# Fitting a minibinder to an archaeal thioredoxin

The binder covered a largely hydrophobic surface of thioredoxin from a Candidatus Bathyarchaeota archaeon, where the tryptophan and proline of the active-site motif lie beside loops with exposed backbone.

Target sequence: MRLKEKKTLTKPGPVHVTDSNFSEVMNKNALALIDCWASWCAPCAYITPIVEELAKEYADRVFVGKLNVDENPRTANQFQVMGIPTLLIMKNGKEVDRIVGVIPKNHIEARLKKHME

Starting binder, 73 residues: GIKFNSEEEKKFYYKSKKEFKKILKLFKEYKKKGSEELRKRVIREIKYFFENHPGYFMMYFYRKLRKILKELQ

Predicted starting complex, target first:
């Protein structure tokens, strides 16, 4: 019954994740990909279109969010985000993997799929 | 010691640290001599560091260099 409520996003594209909503996002979504970024981070711009594609393609299976580390230092510190871009892969509220730096979309997909079961 | 989340992060860190230390050394020289030429060189090196990234930024290095850049401008 409750597992049916962890469905696709109603709106395409990545969702803003914040210090205030992080726990709710984790509680409502069994699998999440969180793009940690900041406005000053030039390489983060290469990741943005990729996570936009993934948010659309995996809308029924993966919550895709973006976390601005300058605006949300509590969450960034909690997960020891030392640099950006960093993609956090969260499963059942816990970090199970992370991807550091810019890599191709298919490599991100491969890492995600390892955690889908 | 420093605990890295991956081998890739460790690689990015040490490459960036090497360049970061070079800039700090130049800034110390500027602080000692105070020349306008050295001031301009430190600014140029910091801007180059920001522009020539390896696909990943260590937040600590960025924040330290941003502070120096603000002081010099």
């Amino acid at each position: 019954m409750r597992l049916k409520e962890k469905k696709t996003l109603t709106k395409p594209g990545p969702v803003h994740v914040t210090d205030s909503n992080f726990s709710e996002v984790m509680n409502k979504n069994a699998l999440a990909l969180i793009d940690c970024w900041a406005s000053w981070c030039a390489p983060c711009a290469y990741i943005t279109p990729i996570v936009e594609e993934l948010a659309k393609e995996y809308a029924d299976r993966v919550f895709v969010g973006k976390l601005n580390v300058d605006e949300n230092p509590r969450t960034a510190n909690q997960f020891q985000v030392m640099g950006i871009p960093t993609l956090l892969i969260m499963k059942n509220g816990k970090e199970v993997d992370r991807i550091v730096g810019v890599i191709p979309k298919n490599h991100i997909e491969a890492r995600l799929k390892k955690h889908m079961e | 010691g420093i605990k890295f989340n991956s081998e890739e992060e460790k690689k990015f860190y040490y490459k960036s640290k090497k360049e970061f230390k070079k800039i700090l050394k130049l800034f110390k020289e500027y602080k000692k001599k105070g020349s306008e030429e050295l001031r301009k060189r430190v600014i140029r090196e910091i801007k180059y560091f920001f522009e020539n990234h390896p696909g990943y930024f260590m937040m600590y290095f960025y924040r330290k260099l941003r502070k120096i850049l603000k002081e010099l401008q």

Binder loop 55–58 and Met59, at the start of helix 3, lay across this surface, making backbone hydrogen bonds with target Val102, Ile84 and Met82. Every structure and binding effect described here was computed rather than measured. Each mutant was built from and compared with the incumbent, the best design so far, and its mutations were kept only if it took over.

## 1. Lys21Leu, Met58Asn and Met59Ala

Computed binding went down sharply with Lys21Leu, Met58Asn and Met59Ala, and no reliable complex emerged. Binder Met59 had nestled among target Trp40, Val69 and residues 82–84, binder Met58 had touched target Met82, and Lys21 had no steady partner. Losing the methionines' packing was the likeliest cause.

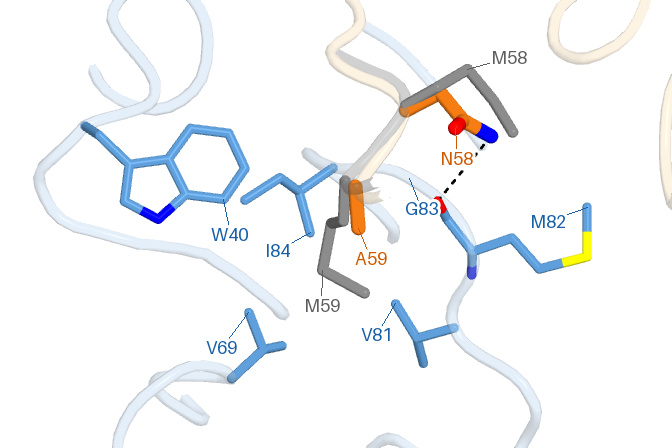
Met59Ala and Met58Asn near target Trp40, Val69 and Met82, with old side chains gray, new ones orange and target residues blue. In every panel, a dashed line is a polar contact in that particular model; only those that persist from model to model count as bonds in the text.

## 2. Asn5Asp, Tyr56Asn and Phe57Met

Asn5Asp, Tyr56Asn and Phe57Met made a far poorer predicted binder, with an uncertain placement. Binder Asn5 had touched target Arg98, while the two rings had covered target Val100, Ile84, Trp40 and Pro43. Removing both rings probably sacrificed too much nonpolar contact.

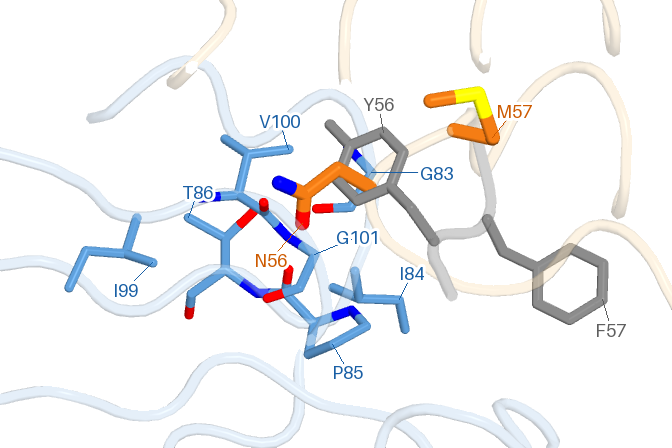
Tyr56Asn and Phe57Met, laid onto the earlier design's pose, near target Gly83, Ile84 and Val100.

## 3. Asn5Val and Tyr62Ile

Predicted affinity held level with Asn5Val and Tyr62Ile, so the incumbent stayed. Valine still met target Arg98, and isoleucine still met target Trp40, now joined by binder Arg66. Both positions appeared tolerant.

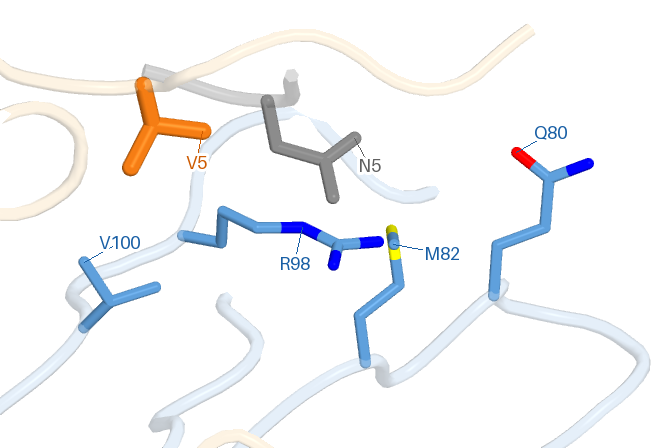
Asn5Val beside target Gln80, Met82 and Arg98.

## 4. His53Trp and Met59His

The pairing of His53Trp with Met59His was computed to be strongly unfavorable and gave no dependable model. Tryptophan may have been too bulky where binder His53 had met target Pro43, or histidine too polar for the pocket Met59 had filled.

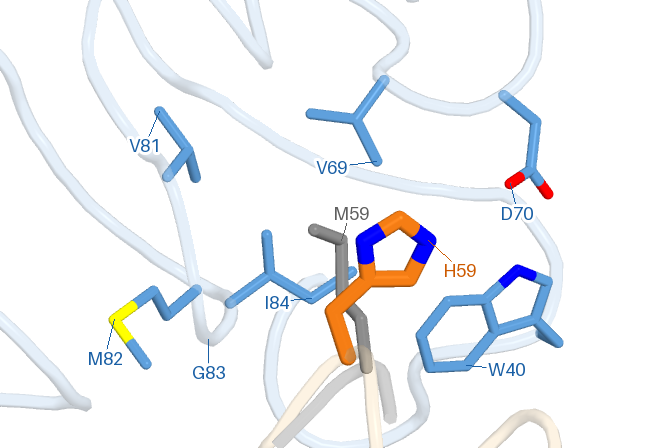
Met59His among target Trp40, Val69 and Ile84.

## 5. Phe57Ser, Met59Trp and Tyr62Ala

With Phe57Ser, Met59Trp and Tyr62Ala, predicted affinity fell steeply and the binding mode became unclear. All three original side chains had touched target Trp40. Shrinking two plausibly uncovered that ring, while the new tryptophan may have overfilled the neighboring pocket.

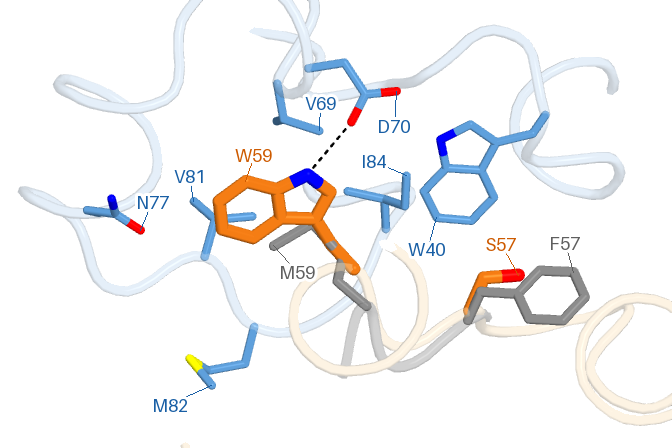
Met59Trp and Phe57Ser near target Trp40, Val69 and Met82.

## 6. Arg41Lys, Phe57Tyr and Met59Tyr

Together, Arg41Lys, Phe57Tyr and Met59Tyr were expected to hurt badly, and the binder could not be placed with confidence. Binder Arg41, in helix 2, had no lasting target contact, and position 57 gained only a hydroxyl. Suspicion therefore fell on the rigid ring at 59, though it was not tested alone.

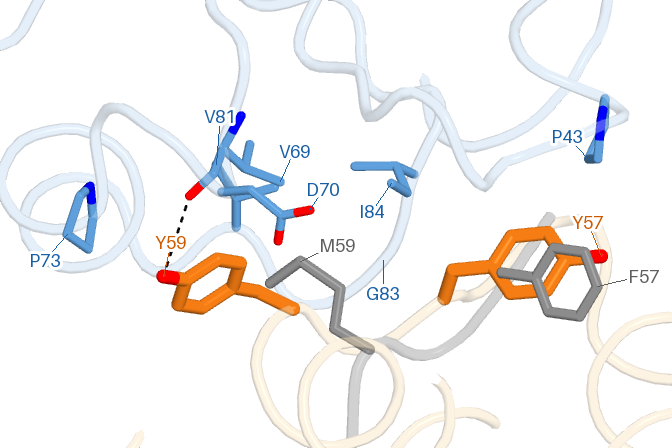
Met59Tyr and Phe57Tyr near target Pro43, Val69 and Ile84.

## 7. Phe4Trp and Met59Leu

Phe4Trp and Met59Leu made a better predicted binder, which became the incumbent. Leucine kept methionine's pocket contacts and backbone hydrogen bond, as suits a nonpolar residue of similar size. Tryptophan took over the packing against target Met82, which binder Glu9 left, and binder Arg66 reached target Trp40. Either mutation could have supplied the gain.

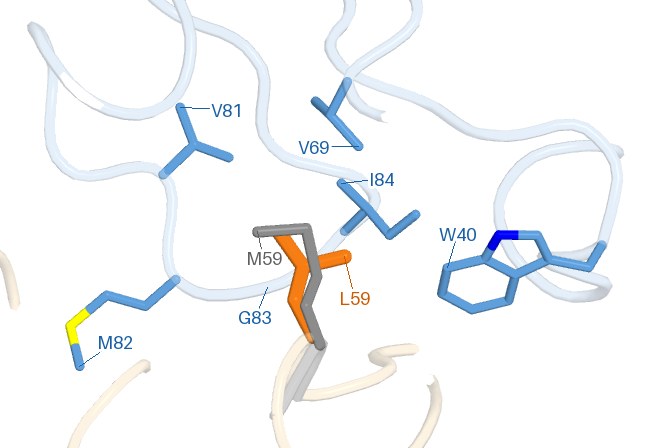
Met59Leu among target Trp40, Val69, Met82 and Ile84.

## 8. Trp4Phe, Phe57Pro and Met58Pro

Predicted affinity fell heavily with Trp4Phe, Phe57Pro and Met58Pro, leaving no trustworthy pose. Proline lacks an amide hydrogen and restricts the backbone, so the pair probably disrupted the loop and binder residue 57's hydrogen bond with target Ile84. Binder positions 4 and 58 had both touched target Met82.

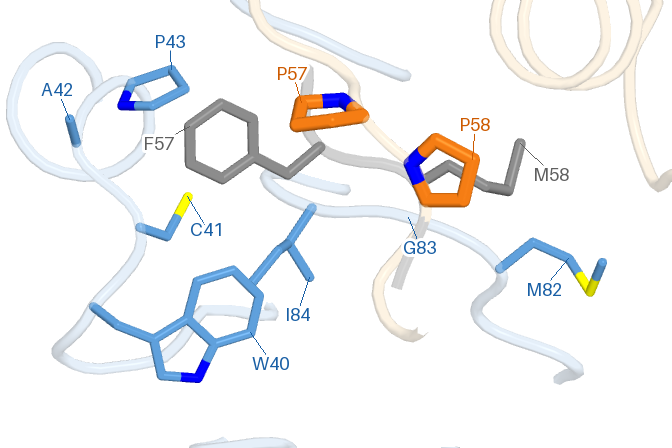
Phe57Pro and Met58Pro near target Trp40, Met82 and Ile84.

## 9. Phe12Val and Gly55Ser

The combination of Phe12Val and Gly55Ser was computed to be very unfavorable. Serine retained the backbone bond with target Val102, but valine lost hold of target Val100. Binder Glu8 also left Val100, Trp4 left target Met82, and Glu9 lost its salt bridge to target Arg98, suggesting that helix 1 had shifted.

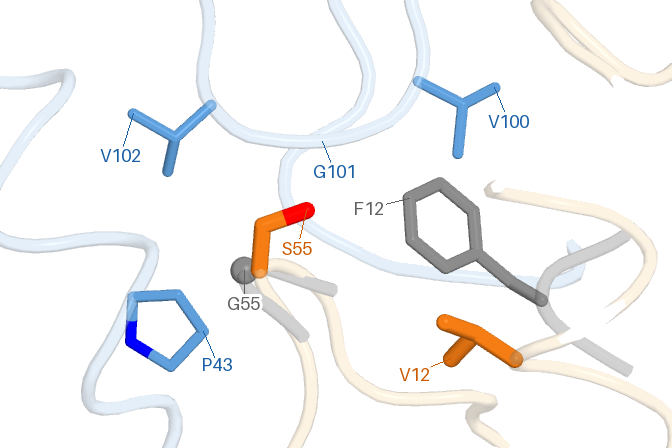
Gly55Ser and Phe12Val near target Val100 and Val102.

## 10. Phe57Val and Arg66Lys

Phe57Val and Arg66Lys left computed binding about the same and were not kept. Valine lost target Cys41 but still touched Trp40 and Pro43 and bonded to the Ile84 backbone. Lysine lost steady contact with target Trp40, amid other small rearrangements. A ring at binder position 57 seemed dispensable here.

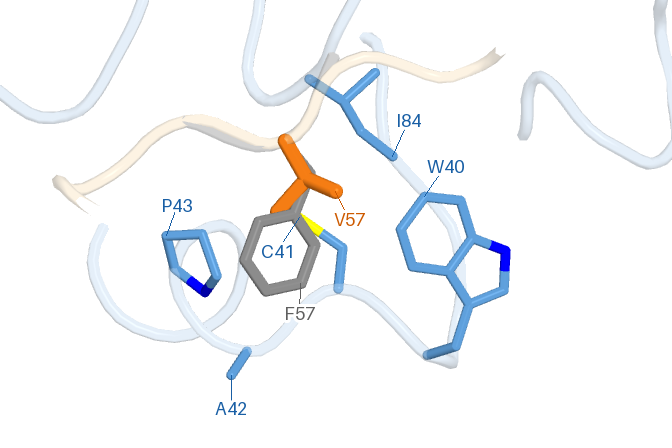
Phe57Val beside target Trp40, Cys41 and Pro43.

## 11. Gly55Lys and Leu59Ser

Gly55Lys with Leu59Ser was expected to hurt greatly, and no convincing complex formed. Small, polar serine probably filled leucine's hydrophobic pocket poorly, although lysine could also have disturbed the loop beside target Val102.

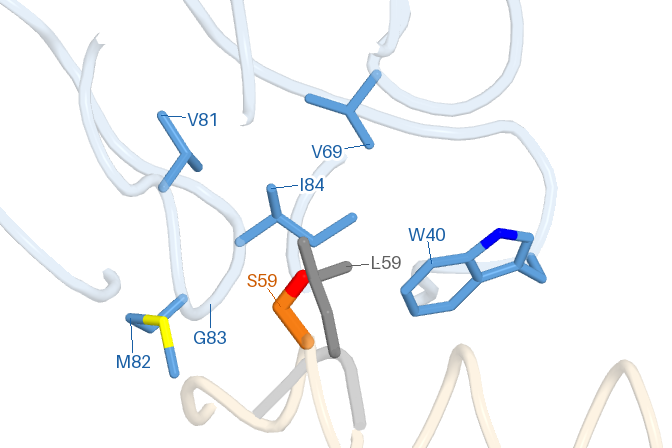
Leu59Ser among target Trp40, Val69 and Ile84.

## 12. Gly55Glu and Tyr56Leu

After Gly55Glu and Tyr56Leu, predicted affinity fell. Glutamate preserved the backbone bond with target Val102, and leucine kept tyrosine's packing partners but not its hydrogen bond to target Gly83. Binder Glu8 and Phe12 lost target Val100, hinting again at a loosened helix 1.

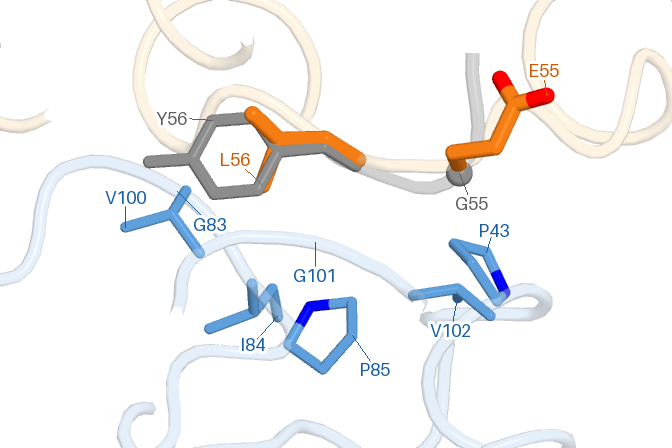
Tyr56Leu and Gly55Glu near target Gly83, Val100 and Val102.

## 13. Ile2Trp, Tyr56Phe and Phe57Tyr

With Ile2Trp, Tyr56Phe and Phe57Tyr, predicted affinity rose sharply, and this mutant became the incumbent. Tryptophan lay against target Met82, which isoleucine had only grazed. Both loop rings kept their packing partners, although the hydrogen bond to target Gly83 disappeared, and binder Phe50 and Arg63 gained contact with target Trp40. Broader burial may explain the gain, but no single mutation can be credited.

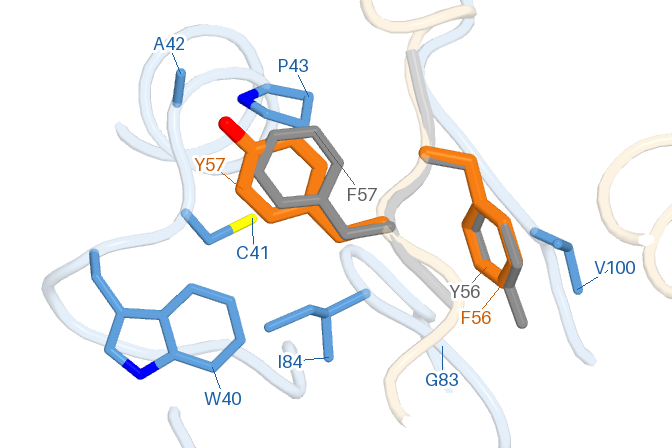
Tyr56Phe and Phe57Tyr near target Trp40, Pro43, Ile84 and Val100.

## 14. Phe56Ile, Tyr57Met and Arg66Leu

Phe56Ile, Tyr57Met and Arg66Leu produced a much poorer predicted binder. Methionine and leucine kept their predecessors' partners, but isoleucine lost target Ile84 and Gly101, perhaps because a branched side chain could not lie like a flat ring. Binder Asn5, Glu9 and Phe12 also lost interactions with target Gln80, Arg98 and Val100, respectively.

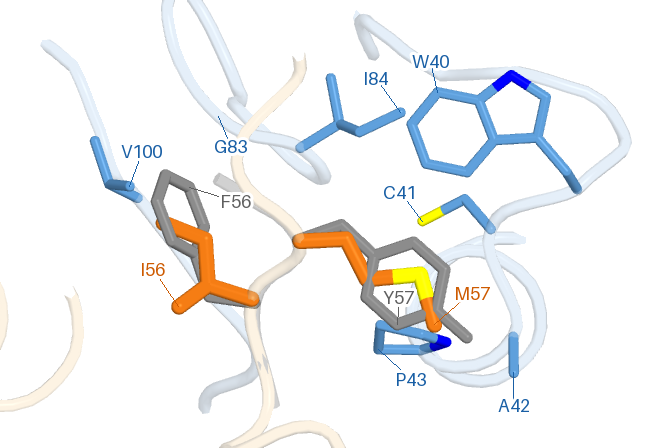
Tyr57Met and Phe56Ile near target Trp40, Ile84 and Val100.

## 15. Phe56Trp and Tyr57Val

Under Phe56Trp and Tyr57Val, computed binding went down a long way. Tryptophan added contact with target Met82 and a hydrogen bond to Gly83, but valine missed target Cys41, and binder Phe50 and Arg63 left target Trp40. Since valine had been tolerated in mutant 10, the cost may have come from the larger ring or from losing something particular to tyrosine.

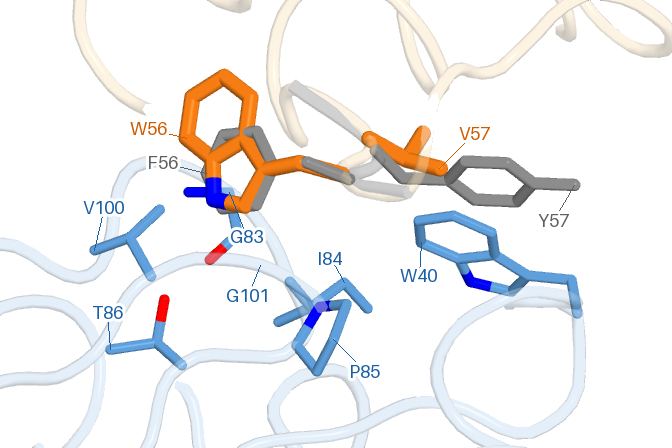
Phe56Trp and Tyr57Val near target Trp40, Gly83 and Val100.

## 16. Leu59Asn and Arg66Val

Leu59Asn and Arg66Val were computed to be highly unfavorable, with the pose left unresolved. Asparagine is close to leucine in size, so burying its polar amide was the likelier problem, though valine may also have fallen short of target Trp40.

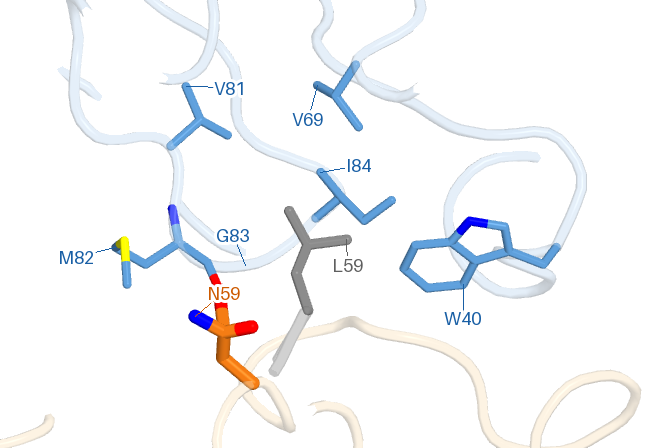
Leu59Asn among target Trp40, Val69 and Met82.

## 17. Phe50Leu, Phe56Ile and Arg66Trp

The set Phe50Leu, Phe56Ile and Arg66Trp was expected to hurt severely. Binder Phe50 and Arg66 had both touched target Trp40, and isoleucine at 56 echoed mutant 14. The modelled complex was too uncertain for contacts to identify the cause.

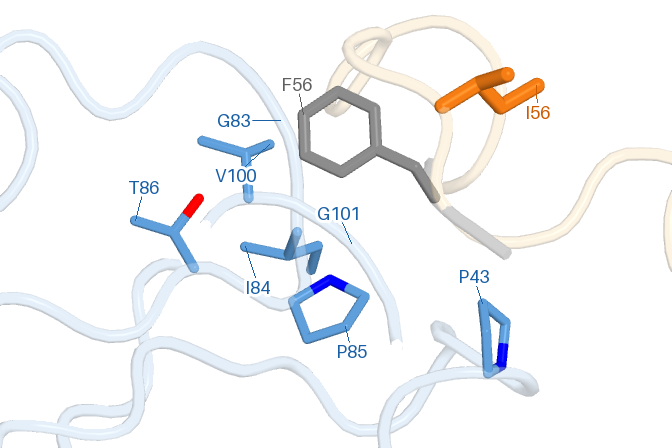
Phe56Ile beside target Gly83, Ile84 and Val100.

## What the predictions favor

Mutant 13 was the best design, a far better predicted binder than the start. It carried Ile2Trp, Phe4Trp, Tyr56Phe, Phe57Tyr and Met59Leu.

Final sequence: GWKWNSEEEKKFYYKSKKEFKKILKLFKEYKKKGSEELRKRVIREIKYFFENHPGFYMLYFYRKLRKILKELQ

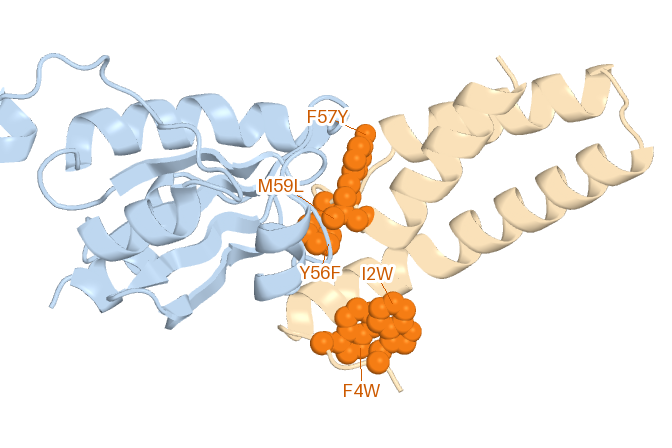
The final complex, with the target pale blue, the binder pale orange and side chains that differ from the start as orange spheres.

The predictions favor a binder whose backbone at 55, 57 and 59 hydrogen-bonds with target Val102, Ile84 and Met82. Position 59 suits a medium-sized nonpolar side chain, leucine or methionine. Position 56 suits phenylalanine or tyrosine, while 57 accepts a ring or, in one setting, valine against target Trp40 and Pro43.

Around this core, the best design covers target Met82 with Trp2, Trp4 and Met58, target Val100 with Phe12, and target Trp40 with Phe50 and helix 3. Binder Glu9 and Arg63 add salt bridges to target Arg98 and Asp70.

Because mutations always came in groups, the warnings are inferences. The predictions argue against small, polar or aromatic residues at binder position 59, proline at 57 and 58, removing or enlarging the ring at 56, shrinking Phe12 and, less certainly, replacing Gly55.